A methionine lies on a strand of the target, a NIPSNAP domain-containing protein from Hymenobacter, where two loops of a nanobody meet it. Around it are aromatic rings, acidic side chains and a largely hydrophobic helical stretch. Every structure and binding outcome here is computed by a predictive model rather than measured.

Target: MLAYSTFQTLSAAEQQAYVKTWGIFMVTRPVGSFIVDLYFLEAGYYCEVWRQLPSTSVAFLRPFTEQAGLYPYLALINLPQDMLA

Starting nanobody: QVQLVESGGGPVEAGGSLRLSCAASGRTDGILFMAWFRQAPGKEREFLSVLLFPLNSTSIADSVKGRFTMSRDPAKITVYLQMNGLKPEDTAVYYCAARTRSQRRRVVGGNLFGDWGQGTQVTVSS

This is the structural model for those sequences.
């Protein structure tokens, strides 16, 4: 498992291949015309894969380690419907 | 599927302390994250803290930093929320949540945490 600092040195293509192989899919969020897939890497970091709609081609990746990077996903979390009633 | 049971809530005087527990059962060997949230009446759910199991690391929301601490039992899949210096504005239902390694269906706008407890009420009197 690559450390975060090593992952950051990879090319975009290498990062994409690594995330495809080793990333644990977490959740998908919409952002304008993009769909963003969040992956967790067990060495202790995350990577977003930004895909342009409608083609779903990868536009870029955004790796991060800090809780602040999770905020869009934490702010969008809703309790199950019956717990909110 | 993971079952989560919160306990330790109840009434408490302002300035007091409580320790919440969340016990996980079922398919617990794949848990990656456990987290605490709260929801006060008429307000949106608020993130409080998350524990990343593989690294045993925690993060805590700025709004409660210095007052709340998250920890885990090293022998069990149980996490704790130690709440000190409680204020009336901390009155809420407190929820435990978990995320497992299990693949989830890719759903746009889905939740990061797939398993939730039913909550435990904390009521802080002035």
């Amino acid at each position: 498992m690559l450390a975060y600092s090593t992952f950051q040195t990879l090319s975009a293509a290498e990062q994409q291949a690594y995330v495809k192989t080793w990333g644990i899919f977490m959740v998908t969020r919409p952002v304008g015309s993009f769909i963003v897939d969040l992956y967790f890497l067990e060495a202790g970091y995350y990577c977003e894969v930004w895909r342009q709609l409608p083609s779903t081609s990868v536009a870029f990746l955004r790796p991060f380690t800090e809780q602040a990077g999770l905020y869009p996903y934490l702010a969008l979390i809703n309790l199950p419907q019956d717990m909110l009633a | 599927q993971v079952q989560l049971v919160e306990s330790g809530g109840g009434p408490v005087e302002a300035g007091g302390s409580l320790r919440l527990s969340c016990a996980a059962s079922g398919r617990t060997d794949g848990i990656l994250f456990m987290a605490w949230f709260r929801q006060a009446p008429g307000k949106e759910r608020e993130f409080l803290s998350v524990l990343l199991f593989p690294l045993n690391s925690t993060s805590i929301a700025d709004s409660v930093k210095g007052r709340f601490t998250m920890s885990r039992d090293p022998a069990k899949i149980t996490v704790y929320l130690q709440m000190n210096g409680l204020k009336p504005e901390d009155t809420a239902v407190y929820y435990c949540a978990a995320r497992t390694r299990s693949q989830r269906r890719r759903v746009v706008g889905g939740n990061l945490f797939g398993d939730w407890g039913q909550g435990t009420q904390v009521t802080v009197s002035s």

Numbering is sequential along each chain, not by an antibody scheme. Substitutions are always in the binder, and each design is compared with the reference, the best design so far.

## Position 113

Phe113, in CDR3, rests against the target's Ile77. What is the effect of Phe113Asn on binding?

Prediction: Strongly unfavourable. The model finds no reliable placement for the binder. A small polar amide is probably a poor replacement for a ring against a hydrocarbon side chain.

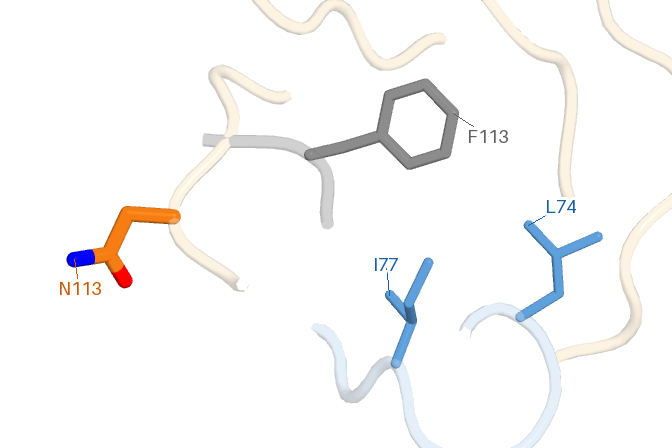
Phe113Asn overlaid on the reference pose near Leu74 and Ile77, with the old side chain gray, the new one orange and target residues blue. The close-ups each come from a single predicted structure, whose polar contacts are dashed; a bond that most other predictions lack is treated as absent in the text.

## Position 54

Pro54, in CDR2, grazes the target's Phe40. With Pro54Arg, would the binder hold on more firmly?

Prediction: No, about as firmly as before. Arginine reaches the target's Glu42 without forming a salt bridge, while the binder's Leu112 loses touch with target Val27. Opposite charges can evidently meet without a net gain.

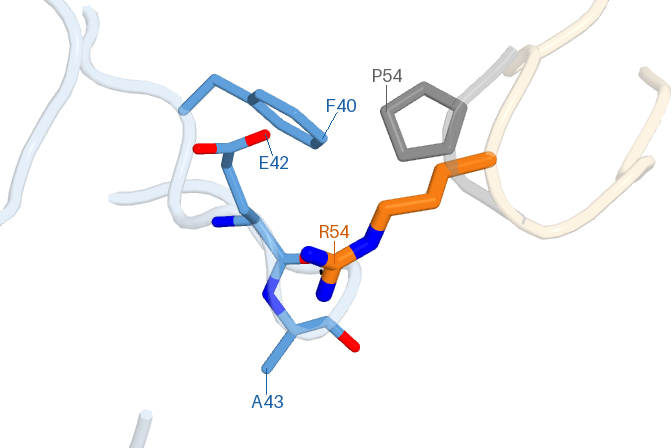
Pro54Arg with target Phe40, Glu42 and Ala43.

## Positions 33 and 59

Phe33, in CDR1, lies against target Met26, Phe40 and Tyr46; Ser59, in CDR2, hydrogen-bonds to target Gln67. What is the binding outcome of Phe33Glu with Ser59Thr?

Prediction: Severely impaired binding. No dependable complex emerges. Burying a carboxylate among hydrophobic groups seems the likelier cost, though threonine's part cannot be separated.

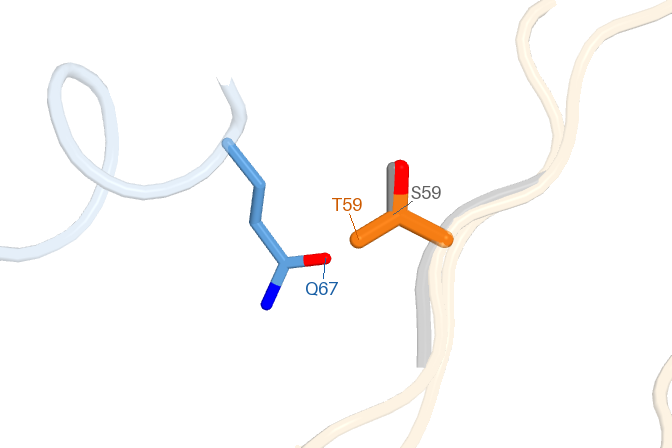
Ser59Thr overlaid on the reference pose beside target Gln67.

## Positions 52 and 106

Leu52, in CDR2, contacts target Phe40; Arg106, in CDR3, leans on target Phe25 and forms a salt bridge with Asp37. How do Leu52Met and Arg106Lys affect binding?

Prediction: Neutral, with binding essentially unaltered. Methionine meets the target's Tyr46 and Gln67 instead. Lysine keeps arginine's partners but sits near the target's positive Arg51, and some contacts with target residues 77 to 80 disappear. Conserving the chemistry at both positions may explain the tolerance.

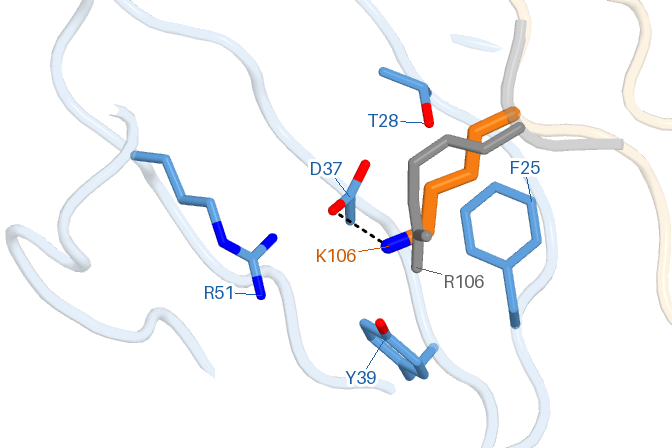
Arg106Lys with target Phe25, Asp37 and Arg51.

## Positions 107 and 109

In CDR3, Val107 brushes the target's Thr28, and Gly109 hydrogen-bonds to it backbone to backbone. Would Val107Tyr with Gly109Phe give a firmer hold?

Prediction: No, a far weaker one. The binder's position becomes uncertain. Glycine lets backbones approach closely, so a ring there may obstruct the pairing, but tyrosine could also be responsible.

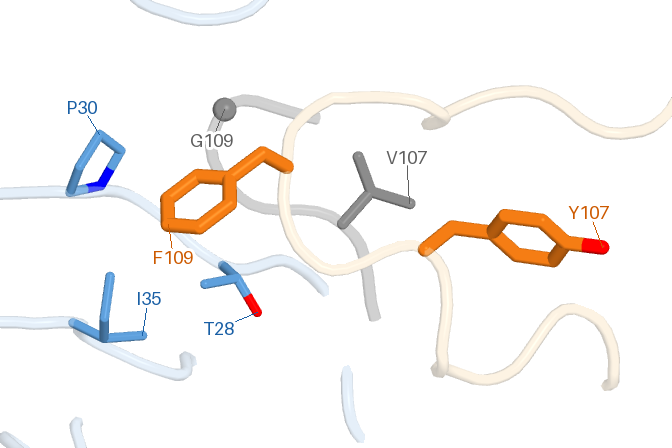
Gly109Phe and Val107Tyr with target Thr28, Pro30 and Ile35.

## Positions 52 and 107

Leu52 sits against target Phe40, and Val107 just reaches target Thr28. What outcome follows from Leu52Asn with Val107Ile?

Prediction: Improved binding. Asparagine only skims the target's Phe40 and Tyr46, and isoleucine remains marginal at Thr28. These contacts do not explain the gain, and neither substitution can claim it alone. Both enter the reference.

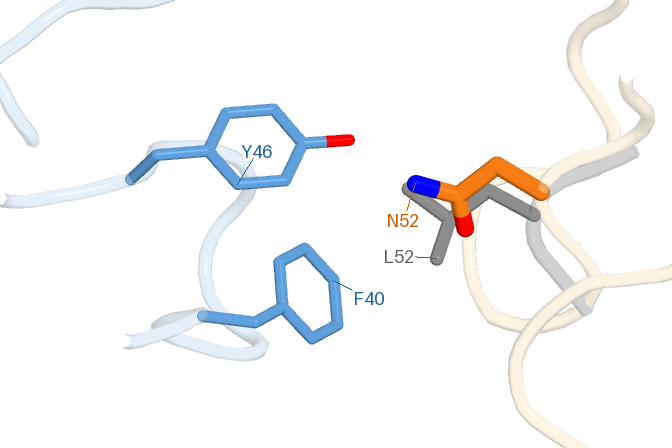
Leu52Asn with target Phe40 and Tyr46.

## Position 33

Phe33 spans the target's Met26, Phe40 and Tyr46. What does Phe33Leu do to binding?

Prediction: Strongly favourable; binding improves greatly. Leucine retains only Met26, but the binder's Asn52 now hydrogen-bonds to the target's Gly44 backbone and Gln67. A smaller hydrophobic side chain plausibly lets CDR2 settle into place, so the benefit appears at another residue. This design becomes the reference.

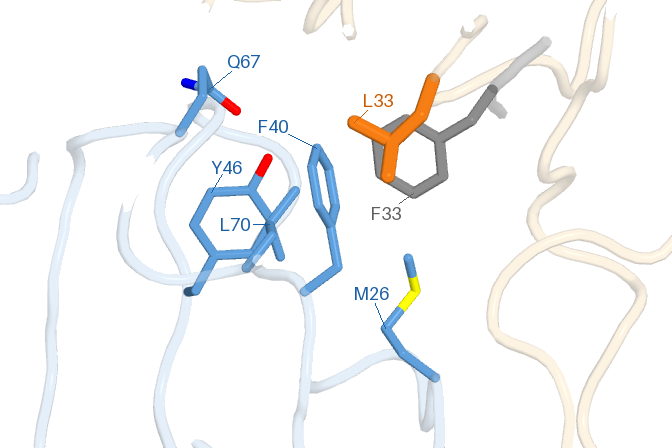
Phe33Leu with target Met26, Phe40, Tyr46 and Gln67.

## Positions 57 and 112

Ser57, in CDR2, lightly touches target Gln67; Leu112, in CDR3, nestles against target Met26, Val27 and Leu70. Would Ser57Tyr with Leu112Ile tighten the hold?

Prediction: No, it loosens greatly. Tyrosine finds no lasting partner, and isoleucine contacts target Val27 and Tyr73. The binder's Phe47 and Ile60 gain contact with target Gln67, while Asn52 loses its hydrogen bonds to Gln67 and Tyr46. That disruption may be the cost, though this pair alone cannot reveal which substitution causes it.

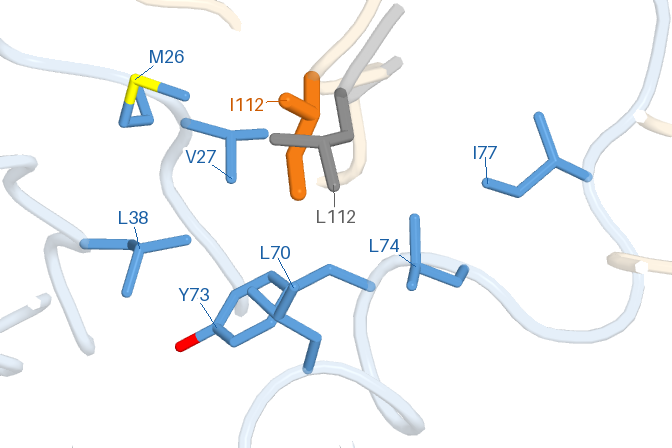
Leu112Ile with target Met26, Val27, Leu70 and Tyr73.

## Position 99

Arg99, in CDR3, lies along target Met26 and hydrogen-bonds to the backbone of Phe25 and Met26. How does binding fare with Arg99Asn?

Prediction: It is severely impaired. Asparagine keeps only the bond to Met26, and the binder's Asn52 loses its bonds to target Gly44 and Gln67. Arginine probably supplies both the reach and the hydrogen-bond donors that this strand edge needs.

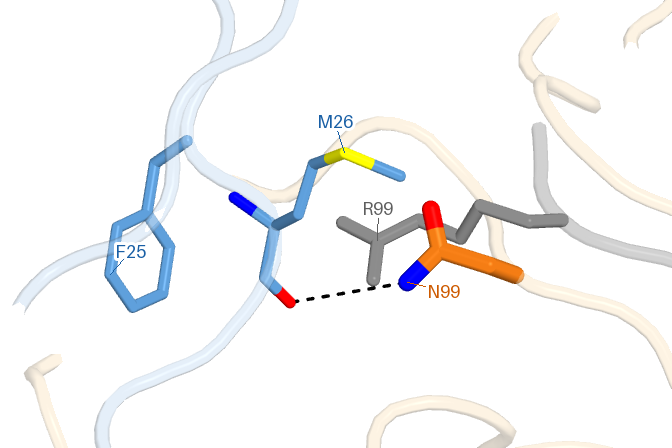
Arg99Asn with target Phe25 and Met26.

## Positions 32 and 99

Leu32, in CDR1, covers target Ile24, Met26 and Phe40, while Arg99 bonds to the backbone of Phe25 and Met26. What is the effect of Leu32Asn with Arg99Leu?

Prediction: Strongly unfavourable. The model cannot settle on a bound arrangement. Leucine's side chain cannot donate hydrogen bonds, and asparagine offers little to a hydrophobic patch; either loss might suffice.

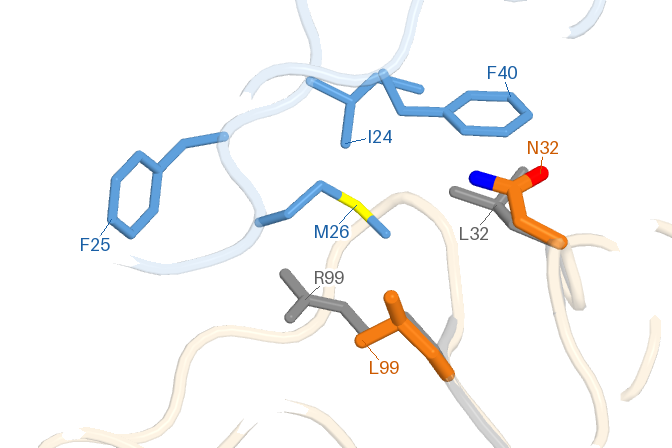
Leu32Asn and Arg99Leu overlaid on the reference pose near target Ile24, Phe25, Met26 and Phe40.

## Positions 55 and 112

Leu55, in CDR2, rests on target Gly44, and Leu112 on target Met26, Val27 and Leu70. With Leu55Ile and Leu112Arg, would the binder hold more firmly?

Prediction: No, far less firmly. No convincing placement is found. A long, charged side chain in hydrophobic surroundings is the natural suspect, although Leu55Ile is not tested alone.

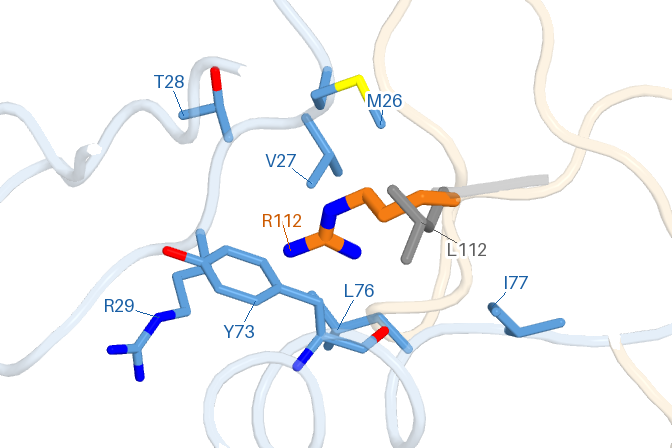
Leu112Arg overlaid on the reference pose near target Met26, Val27, Tyr73 and Ile77.

## Position 54 again

In the present reference, Pro54 lies against target Phe40 and Gly44. What is the binding outcome of Pro54Arg here?

Prediction: Improved binding. Arginine preserves those contacts and forms a salt bridge with target Glu42, while the binder's Arg106 no longer sits close to the target's like-charged Arg51. The intervening substitutions presumably position CDR2 so that a previously neutral change pays off. Arg54 joins the reference.

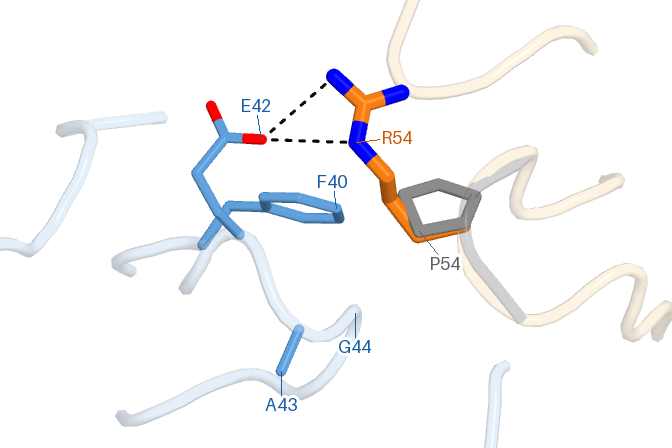
Pro54Arg with target Phe40, Glu42 and Gly44.

## Position 105

Arg105, in CDR3, makes glancing contact with target Gln81. How does Arg105Asn affect binding?

Prediction: Neutral; binding is about the same. Asparagine only brushes target Phe25, Met26 and Val27. Neither side chain engages firmly, which probably explains why this arginine is dispensable.

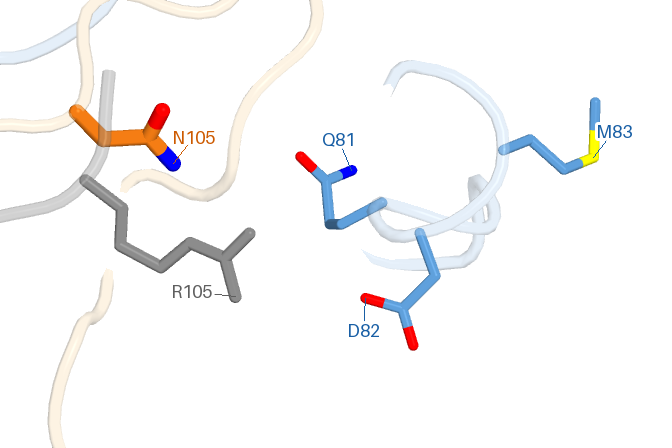
Arg105Asn with target Gln81, Asp82 and Met83.

## Positions 52 and 99

Asn52 hydrogen-bonds to the target's Gly44 backbone, Tyr46 and Gln67; Arg99 bonds to the backbone of target Phe25 and Met26. Would Asn52Asp with Arg99Met strengthen the hold?

Prediction: No, it weakens greatly. Aspartate keeps only the bond to Tyr46, and methionine touches Met26 without hydrogen bonding. The binder's Leu32 also loses target Ile24 and Met26. Both substitutions remove hydrogen-bond donors, a likely cost that cannot be divided between them.

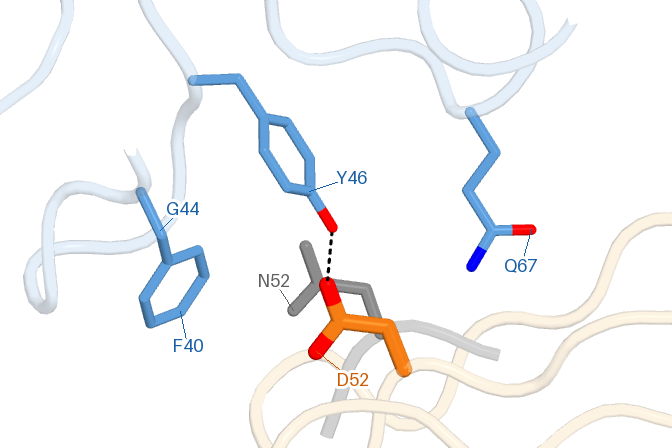
Asn52Asp with target Gly44, Tyr46 and Gln67.

## Position 33 again

Leu33 contacts the target's Met26. What outcome follows from Leu33Val?

Prediction: Essentially unchanged binding. Valine merely skims target Met26, Phe40 and Tyr46, with small rearrangements of hydrophobic contacts elsewhere. Staying nonpolar and leaving room may matter more here than filling the space. The reference keeps leucine.

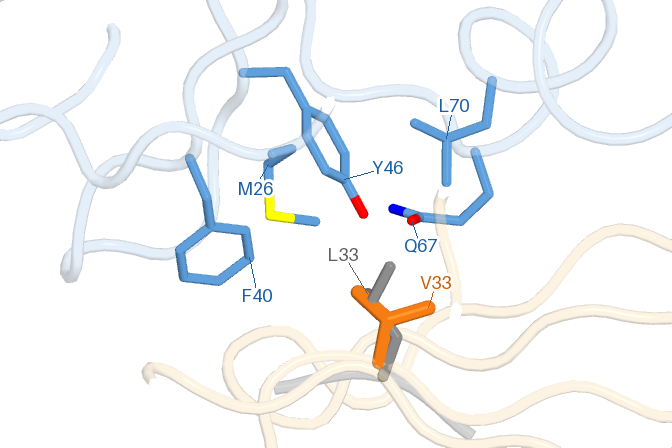
Leu33Val with target Met26, Phe40 and Tyr46.

## Another side chain at 54

Arg54 lies against target Phe40 and Gly44 and pairs with Glu42. What is the effect of Arg54Trp?

Prediction: Unfavourable; binding suffers. Tryptophan contacts Phe40 and Glu42 and hydrogen-bonds to the Glu42 backbone, but cannot form a salt bridge. Aromatic surface apparently does not make up for the missing charge.

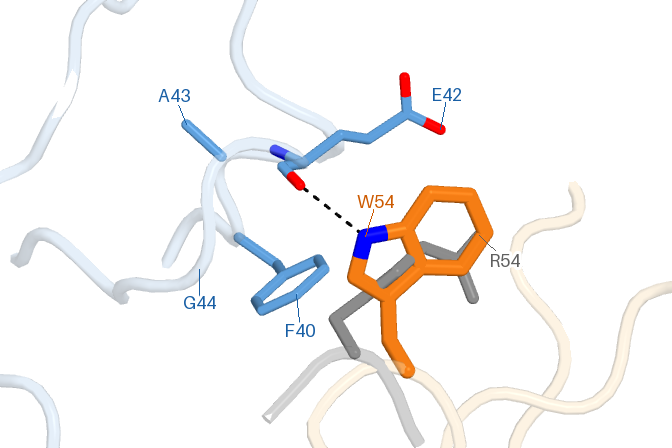
Arg54Trp with target Phe40, Glu42 and Gly44.

## Positions 52 and 106 again

Asn52 bonds to target Gly44, Tyr46 and Gln67, while Arg106 meets target Phe25 and Asp37. Would Asn52Leu with Arg106Pro hold the target more firmly?

Prediction: No, much less firmly. Leucine touches Phe40 and Gln67 without hydrogen bonding, proline has no consistent partner, and the binder's Arg54 slips off Phe40 and Gly44. Lost polar anchors are the likely cause, and proline may also distort CDR3; their shares are unknown.

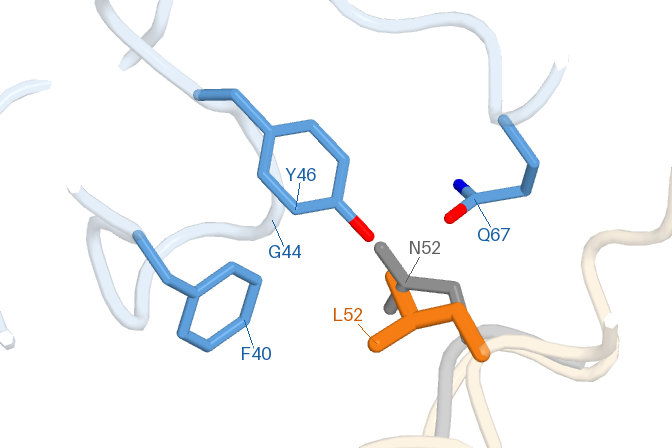
Asn52Leu with target Phe40, Gly44, Tyr46 and Gln67.

## Position 112

Leu112 now contacts target Met26 and Leu70. How does binding fare with Leu112Ile alone?

Prediction: It is about unchanged. Isoleucine shifts to target Val27 and Tyr73, apparently trading one hydrophobic fit for another. This points to Ser57Tyr as the trouble in the earlier pair, although the reference has since gained Arg54.

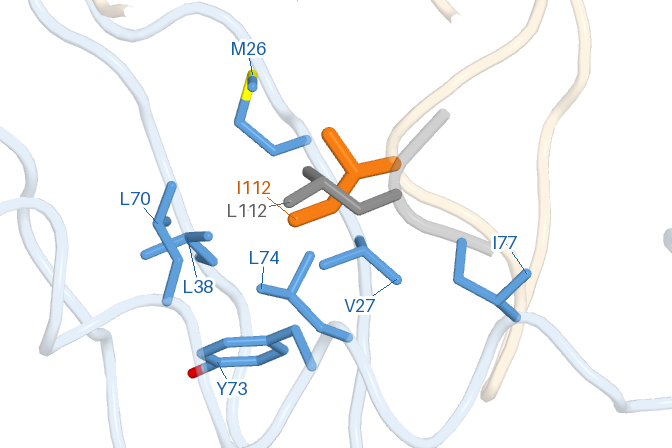
Leu112Ile with target Met26, Val27, Leu70 and Tyr73.

## Positions 32 and 54

Leu32 covers target Ile24, Met26 and Phe40, and Arg54 pairs with target Glu42. What is the effect of Leu32Lys with Arg54Tyr?

Prediction: Unfavourable; binding suffers. Lysine keeps Ile24 and Phe40 but loses Met26, and tyrosine touches Phe40, Glu42 and Gly44. The binder's Ser102 and Gln103 gain hydrogen bonds to the target's Phe25 backbone, yet Glu42 loses its salt bridges to both position 54 and the binder's Arg101. That loss plausibly contributes, though neither substitution is isolated.

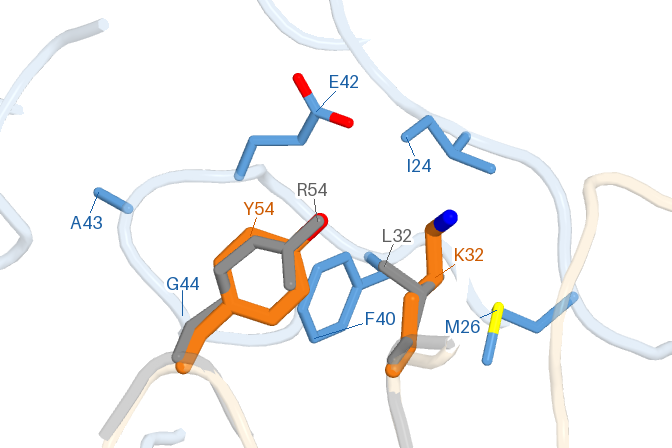
Arg54Tyr and Leu32Lys with target Ile24, Met26, Phe40 and Glu42.

## What this target wants

The best design carries Phe33Leu, Leu52Asn, Pro54Arg and Val107Ile. It is predicted to bind far better than the starting nanobody, with a confidently modelled interface.

Its sequence: QVQLVESGGGPVEAGGSLRLSCAASGRTDGILLMAWFRQAPGKEREFLSVLNFRLNSTSIADSVKGRFTMSRDPAKITVYLQMNGLKPEDTAVYYCAARTRSQRRRIVGGNLFGDWGQGTQVTVSS

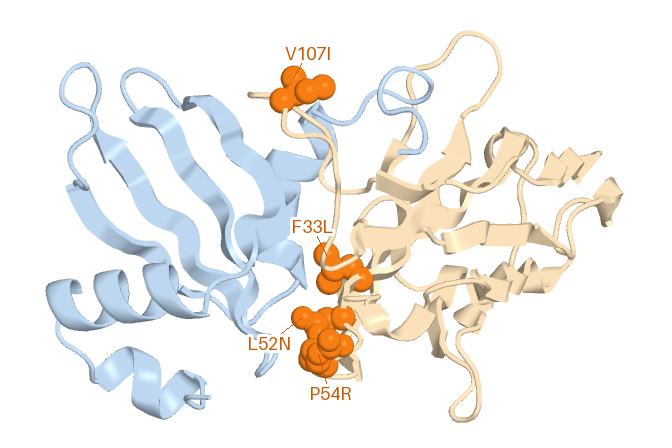
The final complex, with the target pale blue, the binder pale orange and side chains that differ from the start as orange spheres.

The predictions favour hydrophobic cover around the target's Met26: leucine at binder position 32, leucine or valine at 33, and leucine or isoleucine at 112. They also favour retaining Phe113, which in the best design rests on the target's helical Leu74.

Polar anchors surround that patch. The binder's Arg99 bonds to the backbone of target Phe25 and Met26, and every design replacing it is predicted to fare much worse. Gly109 pairs with the target's Thr28 backbone, and Asn52 links target Gly44, Tyr46 and Gln67, though the evidence for both comes from paired substitutions. Positive side chains suit the target's acids: Arg54 and Arg101 at Glu42, and arginine or perhaps lysine at 106 for Asp37. Position 105 appears more forgiving.

The predictions discourage polar or charged groups at the hydrophobic positions, removing hydrogen-bond donors from the anchors, and rings at 33 and 54, and probably at 57 and 109. They favour leaving room for CDR2 to make its polar contacts over adding bulk.